Researcher: The target is bacterial ribosomal RNA small subunit methyltransferase E, and the binder is a 68-residue minibinder.

Target: MPTFFVNRENISGDTAVLSGTEAGHMLRAVRLGPGDSFFAFDEEGKRYRMRILEATSRSLRAEVLETWPPEPPPEVAVTLLVGLPKADKMDFILEKATELGCSRVAPFRSSRTIPRIDAQDAKRRRTRWERVALAAAKQCGSARVPEIPGLLSYPEALALAASSEARIVFYEGERRFGLKEALSGRGGARSVALLIGPEGGFSEDEVREAERAGFVRAGLGQRILRVETASIAAVSMVMYHFGNP

Starting binder: MSPREEFLFFALVEILKEIAENEGFTEEEREKARQAKAELEEAKDKGQFRLLRSLLREFAKLLFDILS

Co-folded model of the target and the binder:
């Protein structure tokens, strides 16, 4: 049975309204109608079984028959801070980070960032990124939608990370300490910030600035991973480390 | 298998694929990645979900070793 997304604001008591593209897909492509039941989830991962009461071509009203709590949150709240990459790589990173359960995801601009984005374009990209994350949460049916603050400056990214108990910067020049070593002794942390550079990496000054902001250096070996793969690997390994003590 | 476990599976497979195809890694590391990927995929294909969870743990450790 297919599962659909509903905003919590559209649930009032035992009744929900679904509209727009989601309702259109349900009514026309899936061919649901009054009397039919379906599963849904909201932005916090709470799940529902619902029955359609009435429908139009683009909207439906449903009654809530059952509810279930969301999956437990991950053992660790992960903030992913990634240097704004070229092309559509940010969309892919957001999609996978959402599926993996990140609580916050933000690109940042640094000295080695290649794309140039003015303030108006930055606002449009934030809206796009929020849509990509929501679509990913819908696809996986139980993931929470991460907070997306938008495109940050490098100082803003470091400041955002200050709320995380553990802060790790991935620097290609770091050859002595990998992610495993950086996480050693941090098994009690409930929040982790991961700082990943754009394709050009970090300057040495940027790494020192991160260290002054409480970040610990880590490498991903001597191999050059694409920024999107490094992001996914870092999130996955942190989620595994804290989810499997 | 929960949806999050399913996405961890796909993420792990993609990372192992990149390692296996990347000449920046040693042949031993590439072979380990190929074997790990094959074991994960076989367990999922056969519906062996308890084994799959165990392999996810094991191969996350492998990634720590390769990428560290």
């Amino acid at each position: 049975m297919p599962t659909f997304f509903v905003n919590r604001e559209n649930i009032s008591g035992d009744t929900a309204v679904l509209s727009g593209t989601e309702a259109g897909h349900m009514l026309r492509a899936v061919r649901l109608g009054p009397g039919d039941s379906f599963f849904a989830f909201d932005e916090e991962g709470k799940r529902y079984r619902m029955r359609i009461l009435e429908a139009t071509s683009r909207s439906l009203r449903a009654e809530v028959l059952e509810t279930w709590p969301p999956e437990p949150p991950p053992e660790v709240a992960v903030t992913l801070l990634v240097g704004l990459p070229k092309a559509d790589k940010m969309d892919f990173i957001l999609e996978k980070a959402t599926e993996l359960g990140c609580s916050r995801v933000a690109p940042f601009r640094s000295s080695r960032t290649i794309p140039r984005i003015d303030a108006q374009d930055a606002k449009r990209r934030r809206t796009r990124w929020e849509r990509v994350a929501l679509a990913a949460a819908k696809q996986c049916g139980s993931a929470r939608v991460p907070e997306i603050p938008g495109l940050l400056s490098y100082p803003e990214a470091l400041a955002l990370a200050a709320s995380s108990e553990a802060r790790i910067v991935f620097y290609e020049g770091e050859r002595r300490f990998g992610l495993k070593e950086a996480l050693s002794g941090r098994g009690g942390a409930r929040s982790v910030a991961l700082l990943i550079g754009p394709e050009g990496g970090f300057s040495e000054d940027e790494v020192r600035e991160a260290e002054r902001a409480g970040f610990v250096r880590a490498g991903l070996g001597q191999r050059i991973l694409r920024v999107e793969t490094a992001s996914i690997a870092a999130v996955s390994m942190v989620m595994y480390h804290f989810g499997n003590p | 298998m929960s949806p999050r476990e399913e996405f961890l599976f796909f993420a792990l497979v993609e990372i192992l694929k990149e390692i296996a195809e990347n000449e920046g890694f040693t042949e031993e590391e590439r072979e380990k990645a190929r074997q790990a990927k094959a074991e994960l995929e076989e367990a999922k294909d056969k519906g062996q979900f308890r084994l799959l969870r165990s392999l996810l743990r094991e191969f996350a450790k492998l990634l720590f070793d390769i990428l560290s």

Where is the site?

Modeller: On a largely hydrophobic surface around the target helix running through Thr229, Met237 and Tyr240, bordered by loops and charged residues. The binder mainly presents helices 1 and 3. All structures and binding effects here are computer predictions, not measurements. Edited residues are the binder's and their partners the target's. Each mutant is made from, and compared with, the best design so far, the incumbent.

Researcher: Consider R57Q in helix 3, where arginine contacts and hydrogen-bonds to Tyr240 and Asn244. Does it raise, lower or preserve predicted binding?

Modeller: Preserves it, so the starting design stays. Glutamine loses Asn244 but keeps the packing and backbone hydrogen bond with Tyr240, suggesting Asn244 contributes little here.

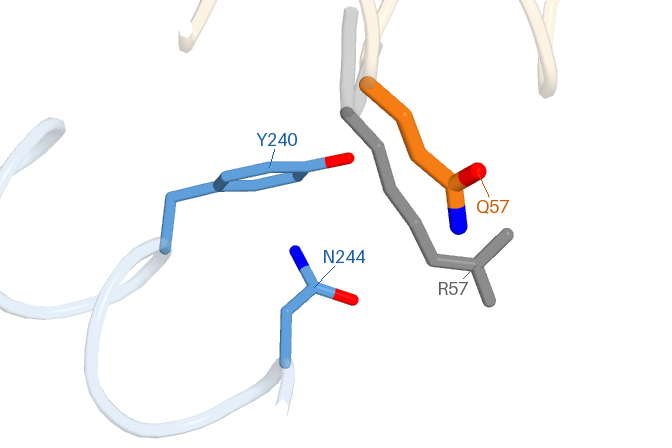
R57Q near Tyr240 and Asn244, with the old side chain gray, the new one orange and target residues blue. Only one of the repeated predictions is pictured each time, with dashes for its possible hydrogen bonds; only those that persist from model to model count as bonds in the text.

Researcher: Pro3, in helix 1, only grazes Cys140 and Ser142. Does P3R improve predicted binding?

Modeller: Yes, and this mutant becomes the incumbent. Arginine packs against Cys140 and hydrogen-bonds to its backbone, probably helped by reach and donor groups that proline lacks.

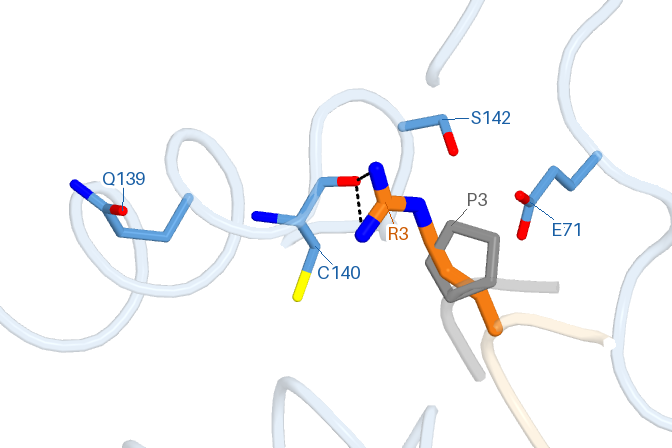
P3R with the target's Glu71, Cys140 and Ser142.

Researcher: Glu18, in helix 1, lies against Leu225, hydrogen-bonds to Thr229 and Arg226's backbone, and forms a salt bridge with Arg226. Is E18Y predicted to be enhancing, neutral or detrimental?

Modeller: Strongly detrimental, and no reliable binding arrangement emerges. A bulky, uncharged ring presumably cannot replace the carboxylate's polar network.

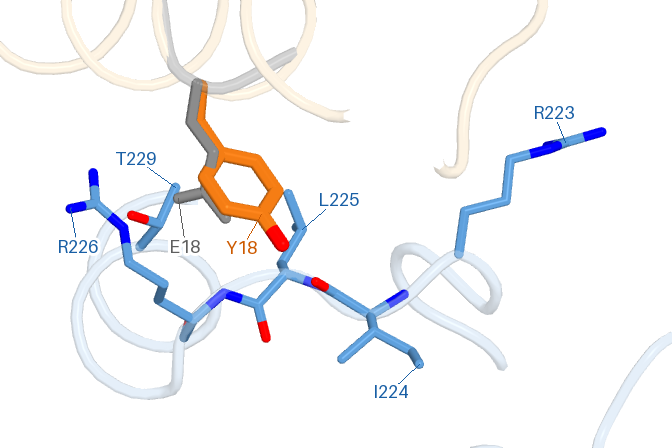
E18Y overlaid on the incumbent's pose, near Leu225, Arg226 and Thr229.

Researcher: Consider F7L with L67K. Phe7 in helix 1 rests on Glu99 and Cys140, and Leu67 in helix 3 on Leu225. Which way does predicted binding go?

Modeller: Down. The binder shifts, with Leu7 just brushing Glu99 and Leu100, and Lys67 brushing Gln222. Both positions lose packing, so either edit could be responsible.

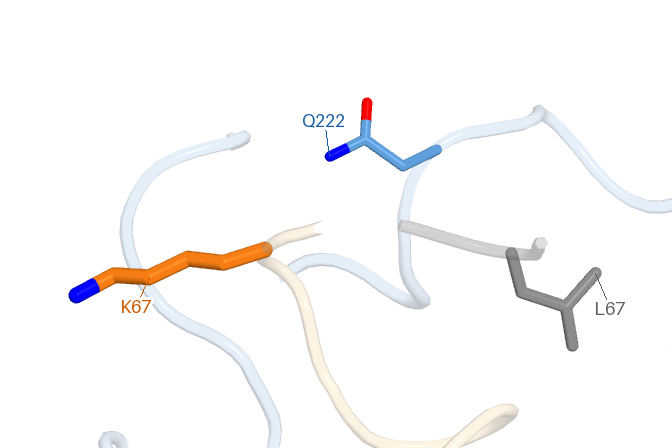
L67K near Gln222, with the old binder overlaid on the new pose.

Researcher: Do T26K and F64I improve predicted binding? Thr26, in a loop, skims Arg223, while Phe64 in helix 3 contacts Leu179, Lys180 and Met237.

Modeller: No, it worsens. Lys26 still only skims Arg223, and Ile64 trades Leu179 for Tyr240. Isoleucine may fill the ring's space poorly, though the paired edits leave that uncertain.

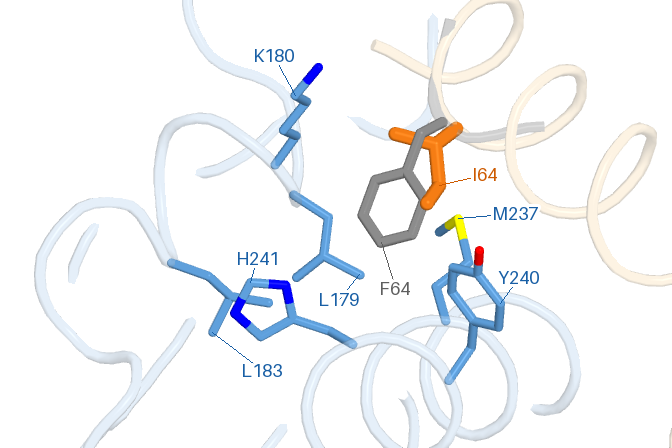
F64I among Leu179, Lys180, Met237 and Tyr240.

Researcher: Ala60, in helix 3, sits against Tyr240. How would you classify the predicted effect of A60L?

Modeller: Strongly enhancing, giving a new incumbent. Leucine reaches Ser236 as well as Tyr240, and the binder's Leu63 gains packing with Met237. Filling spare space with a nonpolar group apparently outweighs the loss of several binder contacts with Arg223.

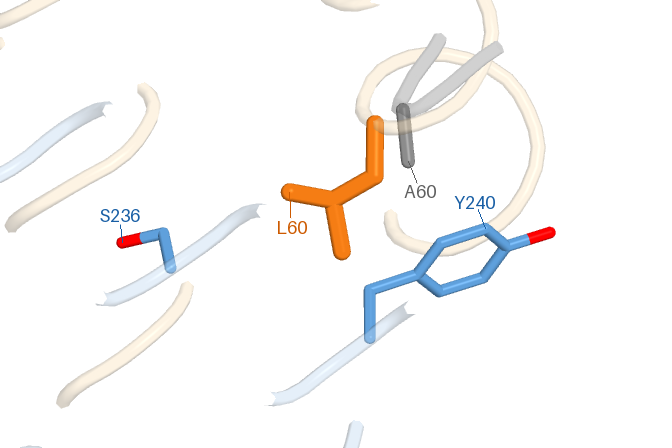
A60L beside Ser236 and Tyr240.

Researcher: Consider A11P in helix 1, where alanine touches Leu100. Does predicted binding rise, fall or hold?

Modeller: It falls sharply. Proline still touches Leu100, but the binder's Leu63 loses Met237. Lacking a backbone amide hydrogen, proline probably distorts the helix.

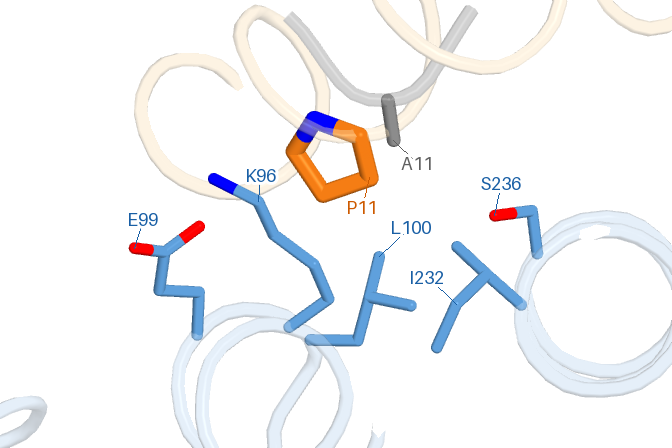
A11P near Glu99, Leu100 and Ile232.

Researcher: Leu67 now nestles against Leu220, Leu225 and Met237. Is L67M expected to bind better?

Modeller: No, worse. Methionine keeps the same partners, so its contacts don't explain the drop. Branched leucine may simply fit more snugly.

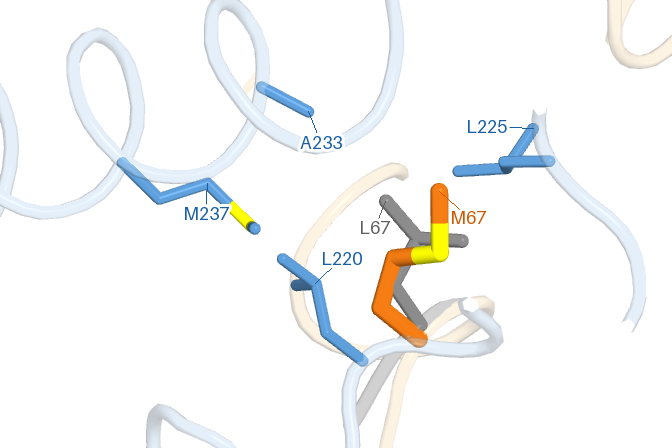
L67M among Leu220, Leu225 and Met237.

Researcher: Classify the predicted effect of I15G. This helix 1 isoleucine covers Thr229, Ile232 and Ala233.

Modeller: Strongly detrimental, with no dependable placement on the target. Glycine removes the hydrophobic side chain and favors helices poorly, and both probably matter.

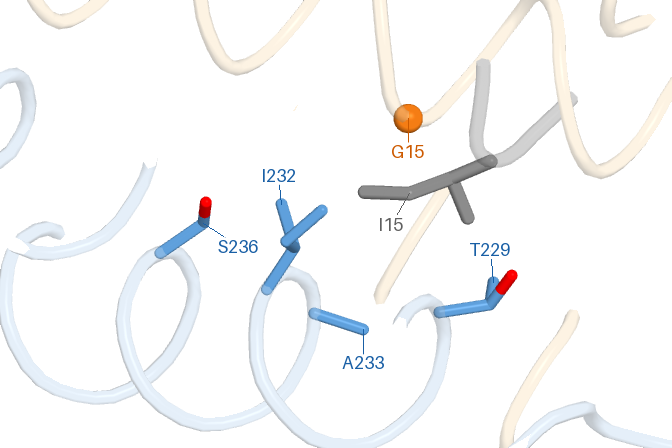
I15G by Thr229, Ile232 and Ala233.

Researcher: Consider L60E with L63M in helix 3. Leu60 contacts Ser236 and Tyr240, and Leu63 contacts Met237. What happens to predicted binding?

Modeller: It drops steeply, and the binder moves. Glu60 keeps only Tyr240, and Met63 has no consistent partner. Burying a carboxylate is probably costly, but neither edit is isolated.

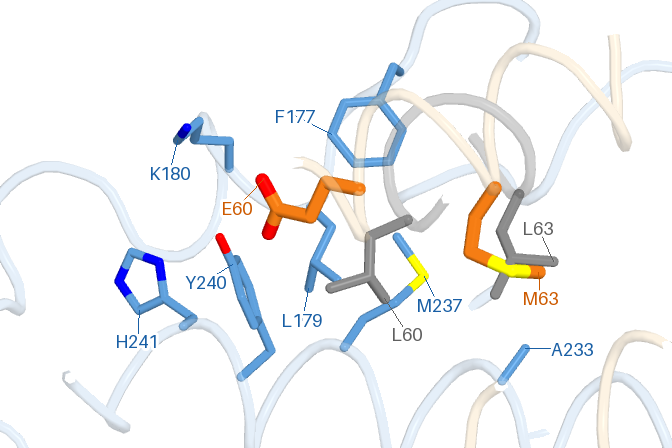
L60E and L63M near Met237 and Tyr240, with the old binder overlaid on the new pose.

Researcher: In helix 1, Phe7 meets Glu99 and Cys140, and Leu8 meets Pro245. Do F7H and L8Y improve predicted binding?

Modeller: Yes, and both enter the incumbent. His7 retains its partners, while Tyr8 spreads across Leu100, Ser236, Met239, Asn244 and Pro245. That broader coverage could help, as could a polar ring beside Glu99, but the credit cannot be divided.

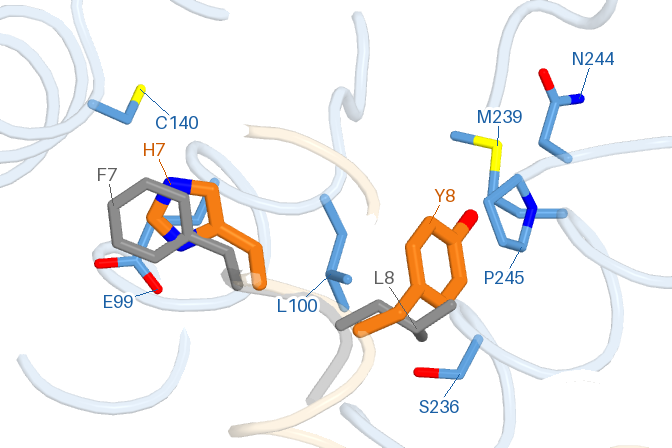
L8Y and F7H with Glu99, Leu100, Cys140, Ser236 and Met239.

Researcher: Classify the predicted effect of L12F with K61E. Leu12 in helix 1 has no regular partner, and Lys61 in helix 3 hardly reaches Tyr240.

Modeller: Enhancing, so both are carried forward. Phe12 packs against Ser236 and Tyr240, and Glu61 forms a salt bridge with Lys180. Either the added packing or the complementary charge could explain it. The binder's Arg3 also pairs with Glu71, though close to the like-charged Arg47.

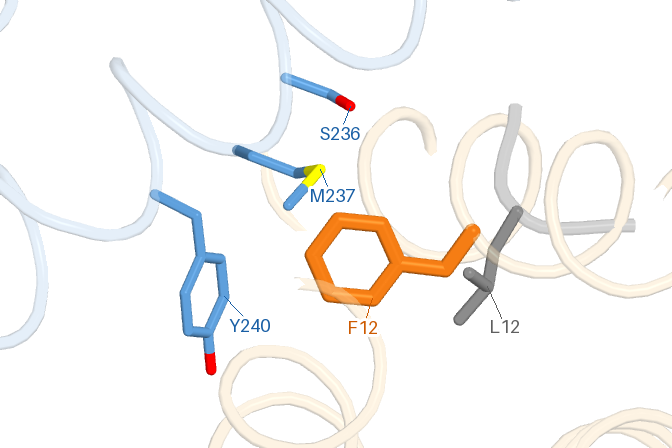
L12F beside Ser236, Met237 and Tyr240.

Researcher: Consider Y8I with L16F in helix 1. Tyr8 now touches Leu100, Ser236, Met239 and Tyr240, while Leu16 has no lasting contact. Does predicted binding change?

Modeller: Hardly, and the incumbent stays. Ile8 touches only Tyr240, and Phe16 finds no steady partner. Tyrosine's broad coverage therefore seems dispensable in this background, unless Phe16 compensates indirectly.

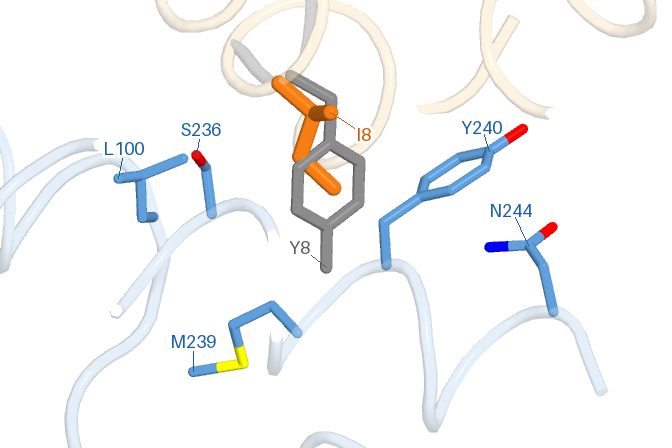
Y8I near Leu100, Ser236, Met239 and Tyr240.

Researcher: Leu56, in helix 3, leans on Tyr240. Does L56I strengthen predicted binding?

Modeller: No, it weakens greatly. Isoleucine still meets Tyr240, but the binder's Phe12 loses that ring and its Arg57 loses the backbone hydrogen bond there. The previous mutant tolerates those same losses, so they are an incomplete explanation. Branching close to the backbone may strain the helix.

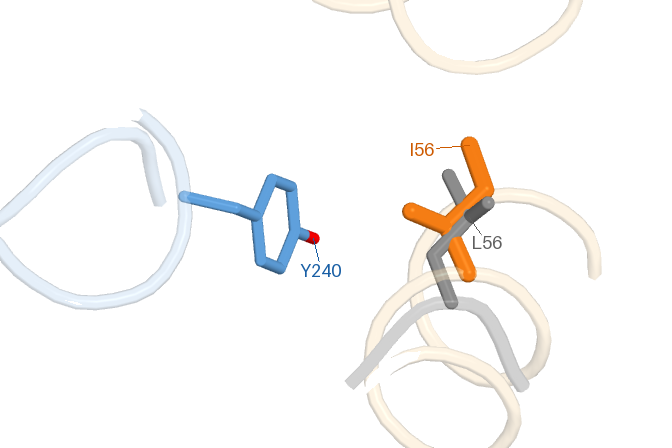
L56I next to Tyr240.

Researcher: Classify the predicted effect of F25Y with L56K. Phe25, in a loop, lies on Ile224 and Leu225, and Leu56 on Tyr240.

Modeller: Strongly detrimental. Tyr25 keeps only Ile224, while Lys56 leaves Tyr240 and hydrogen-bonds to Pro245's backbone. Both edits add polarity at nonpolar contacts, and either could be costly.

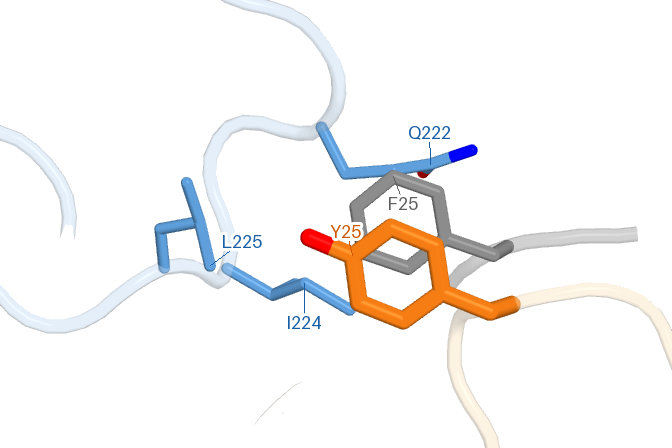
F25Y near Gln222, Ile224 and Leu225.

Researcher: Consider F64W. Phe64 now sits among Leu179, Lys180, Leu183, Met237 and His241. Does that raise, lower or preserve predicted binding?

Modeller: Lowers it. Tryptophan loses Leu183, and the binder's Leu67 loses its backbone hydrogen bond to Leu220. The larger ring probably seats less well in this pocket.

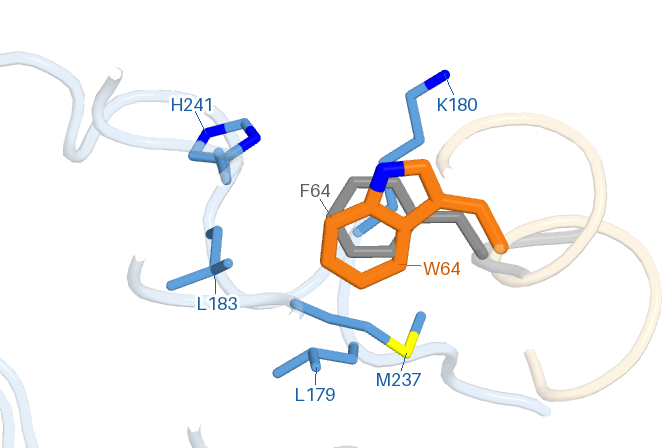
F64W among Leu179, Lys180, Leu183, Met237 and His241.

Researcher: Does L56I with L67N improve predicted binding? Leu56 contacts Tyr240. Leu67 contacts Leu220, Leu225 and Met237, with backbone hydrogen bonds to Leu220 and Gly221.

Modeller: No, it is far worse. Ile56 has no steady partner. Asn67 hydrogen-bonds to the Leu220 and Gly221 backbones but gives up Leu225 and Met237. L56I alone is already very damaging in the predictions, so asparagine's share is unclear.

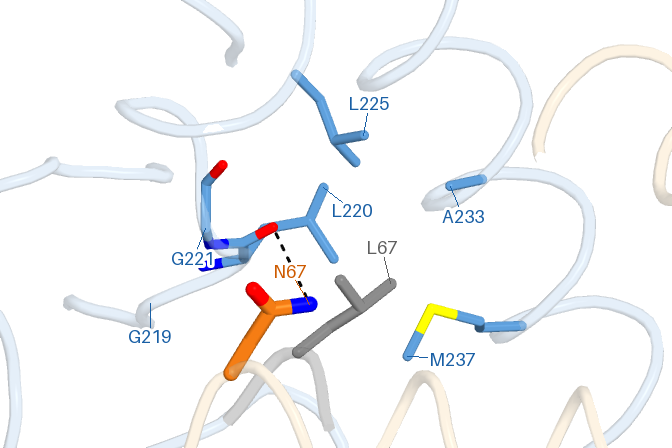
L67N with Leu220, Gly221, Leu225 and Met237.

Researcher: Which design is best overall?

Modeller: The incumbent carrying P3R, F7H, L8Y, L12F, A60L and K61E. Its interface is confidently modelled, and its predicted binding is far better than the starting design's.

Final binder: MSRREEHYFFAFVEILKEIAENEGFTEEEREKARQAKAELEEAKDKGQFRLLRSLLREFLELLFDILS

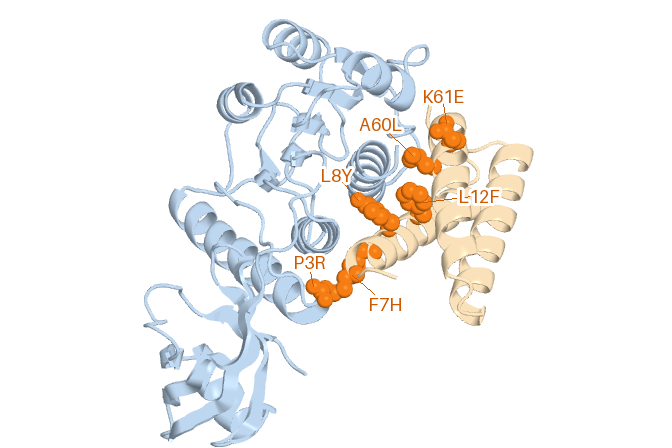
The final complex, with the target pale blue, the binder pale orange and side chains that differ from the start as orange spheres.

Researcher: What does this target want from a binder?

Modeller: The predictions favor a closely fitted hydrophobic center. On the binder, that means leucines at 56 and 60 against the target's Tyr240, phenylalanine at 64 in the pocket by Leu179 and Met237, leucine at 67 by Leu220 and Leu225, and a nonpolar side chain such as isoleucine at 15 over Ala233.

Around that center, they favor the binder's Glu18 pairing with the target's Arg226 and Thr229, and its Arg3 reaching the backbone around Cys140 and Gly141. The binder's His7 with Tyr8, and Phe12 with Glu61, are supported only as pairs, while positions 8 and 57 appear to allow some variation.

They disfavor proline or glycine at the helical contacts tested, losing the carboxylate at 18, and probably charges within the hydrophobic center. Shape matters too, since even L56I, F64W and L67M reduce predicted binding despite keeping the side chain hydrophobic.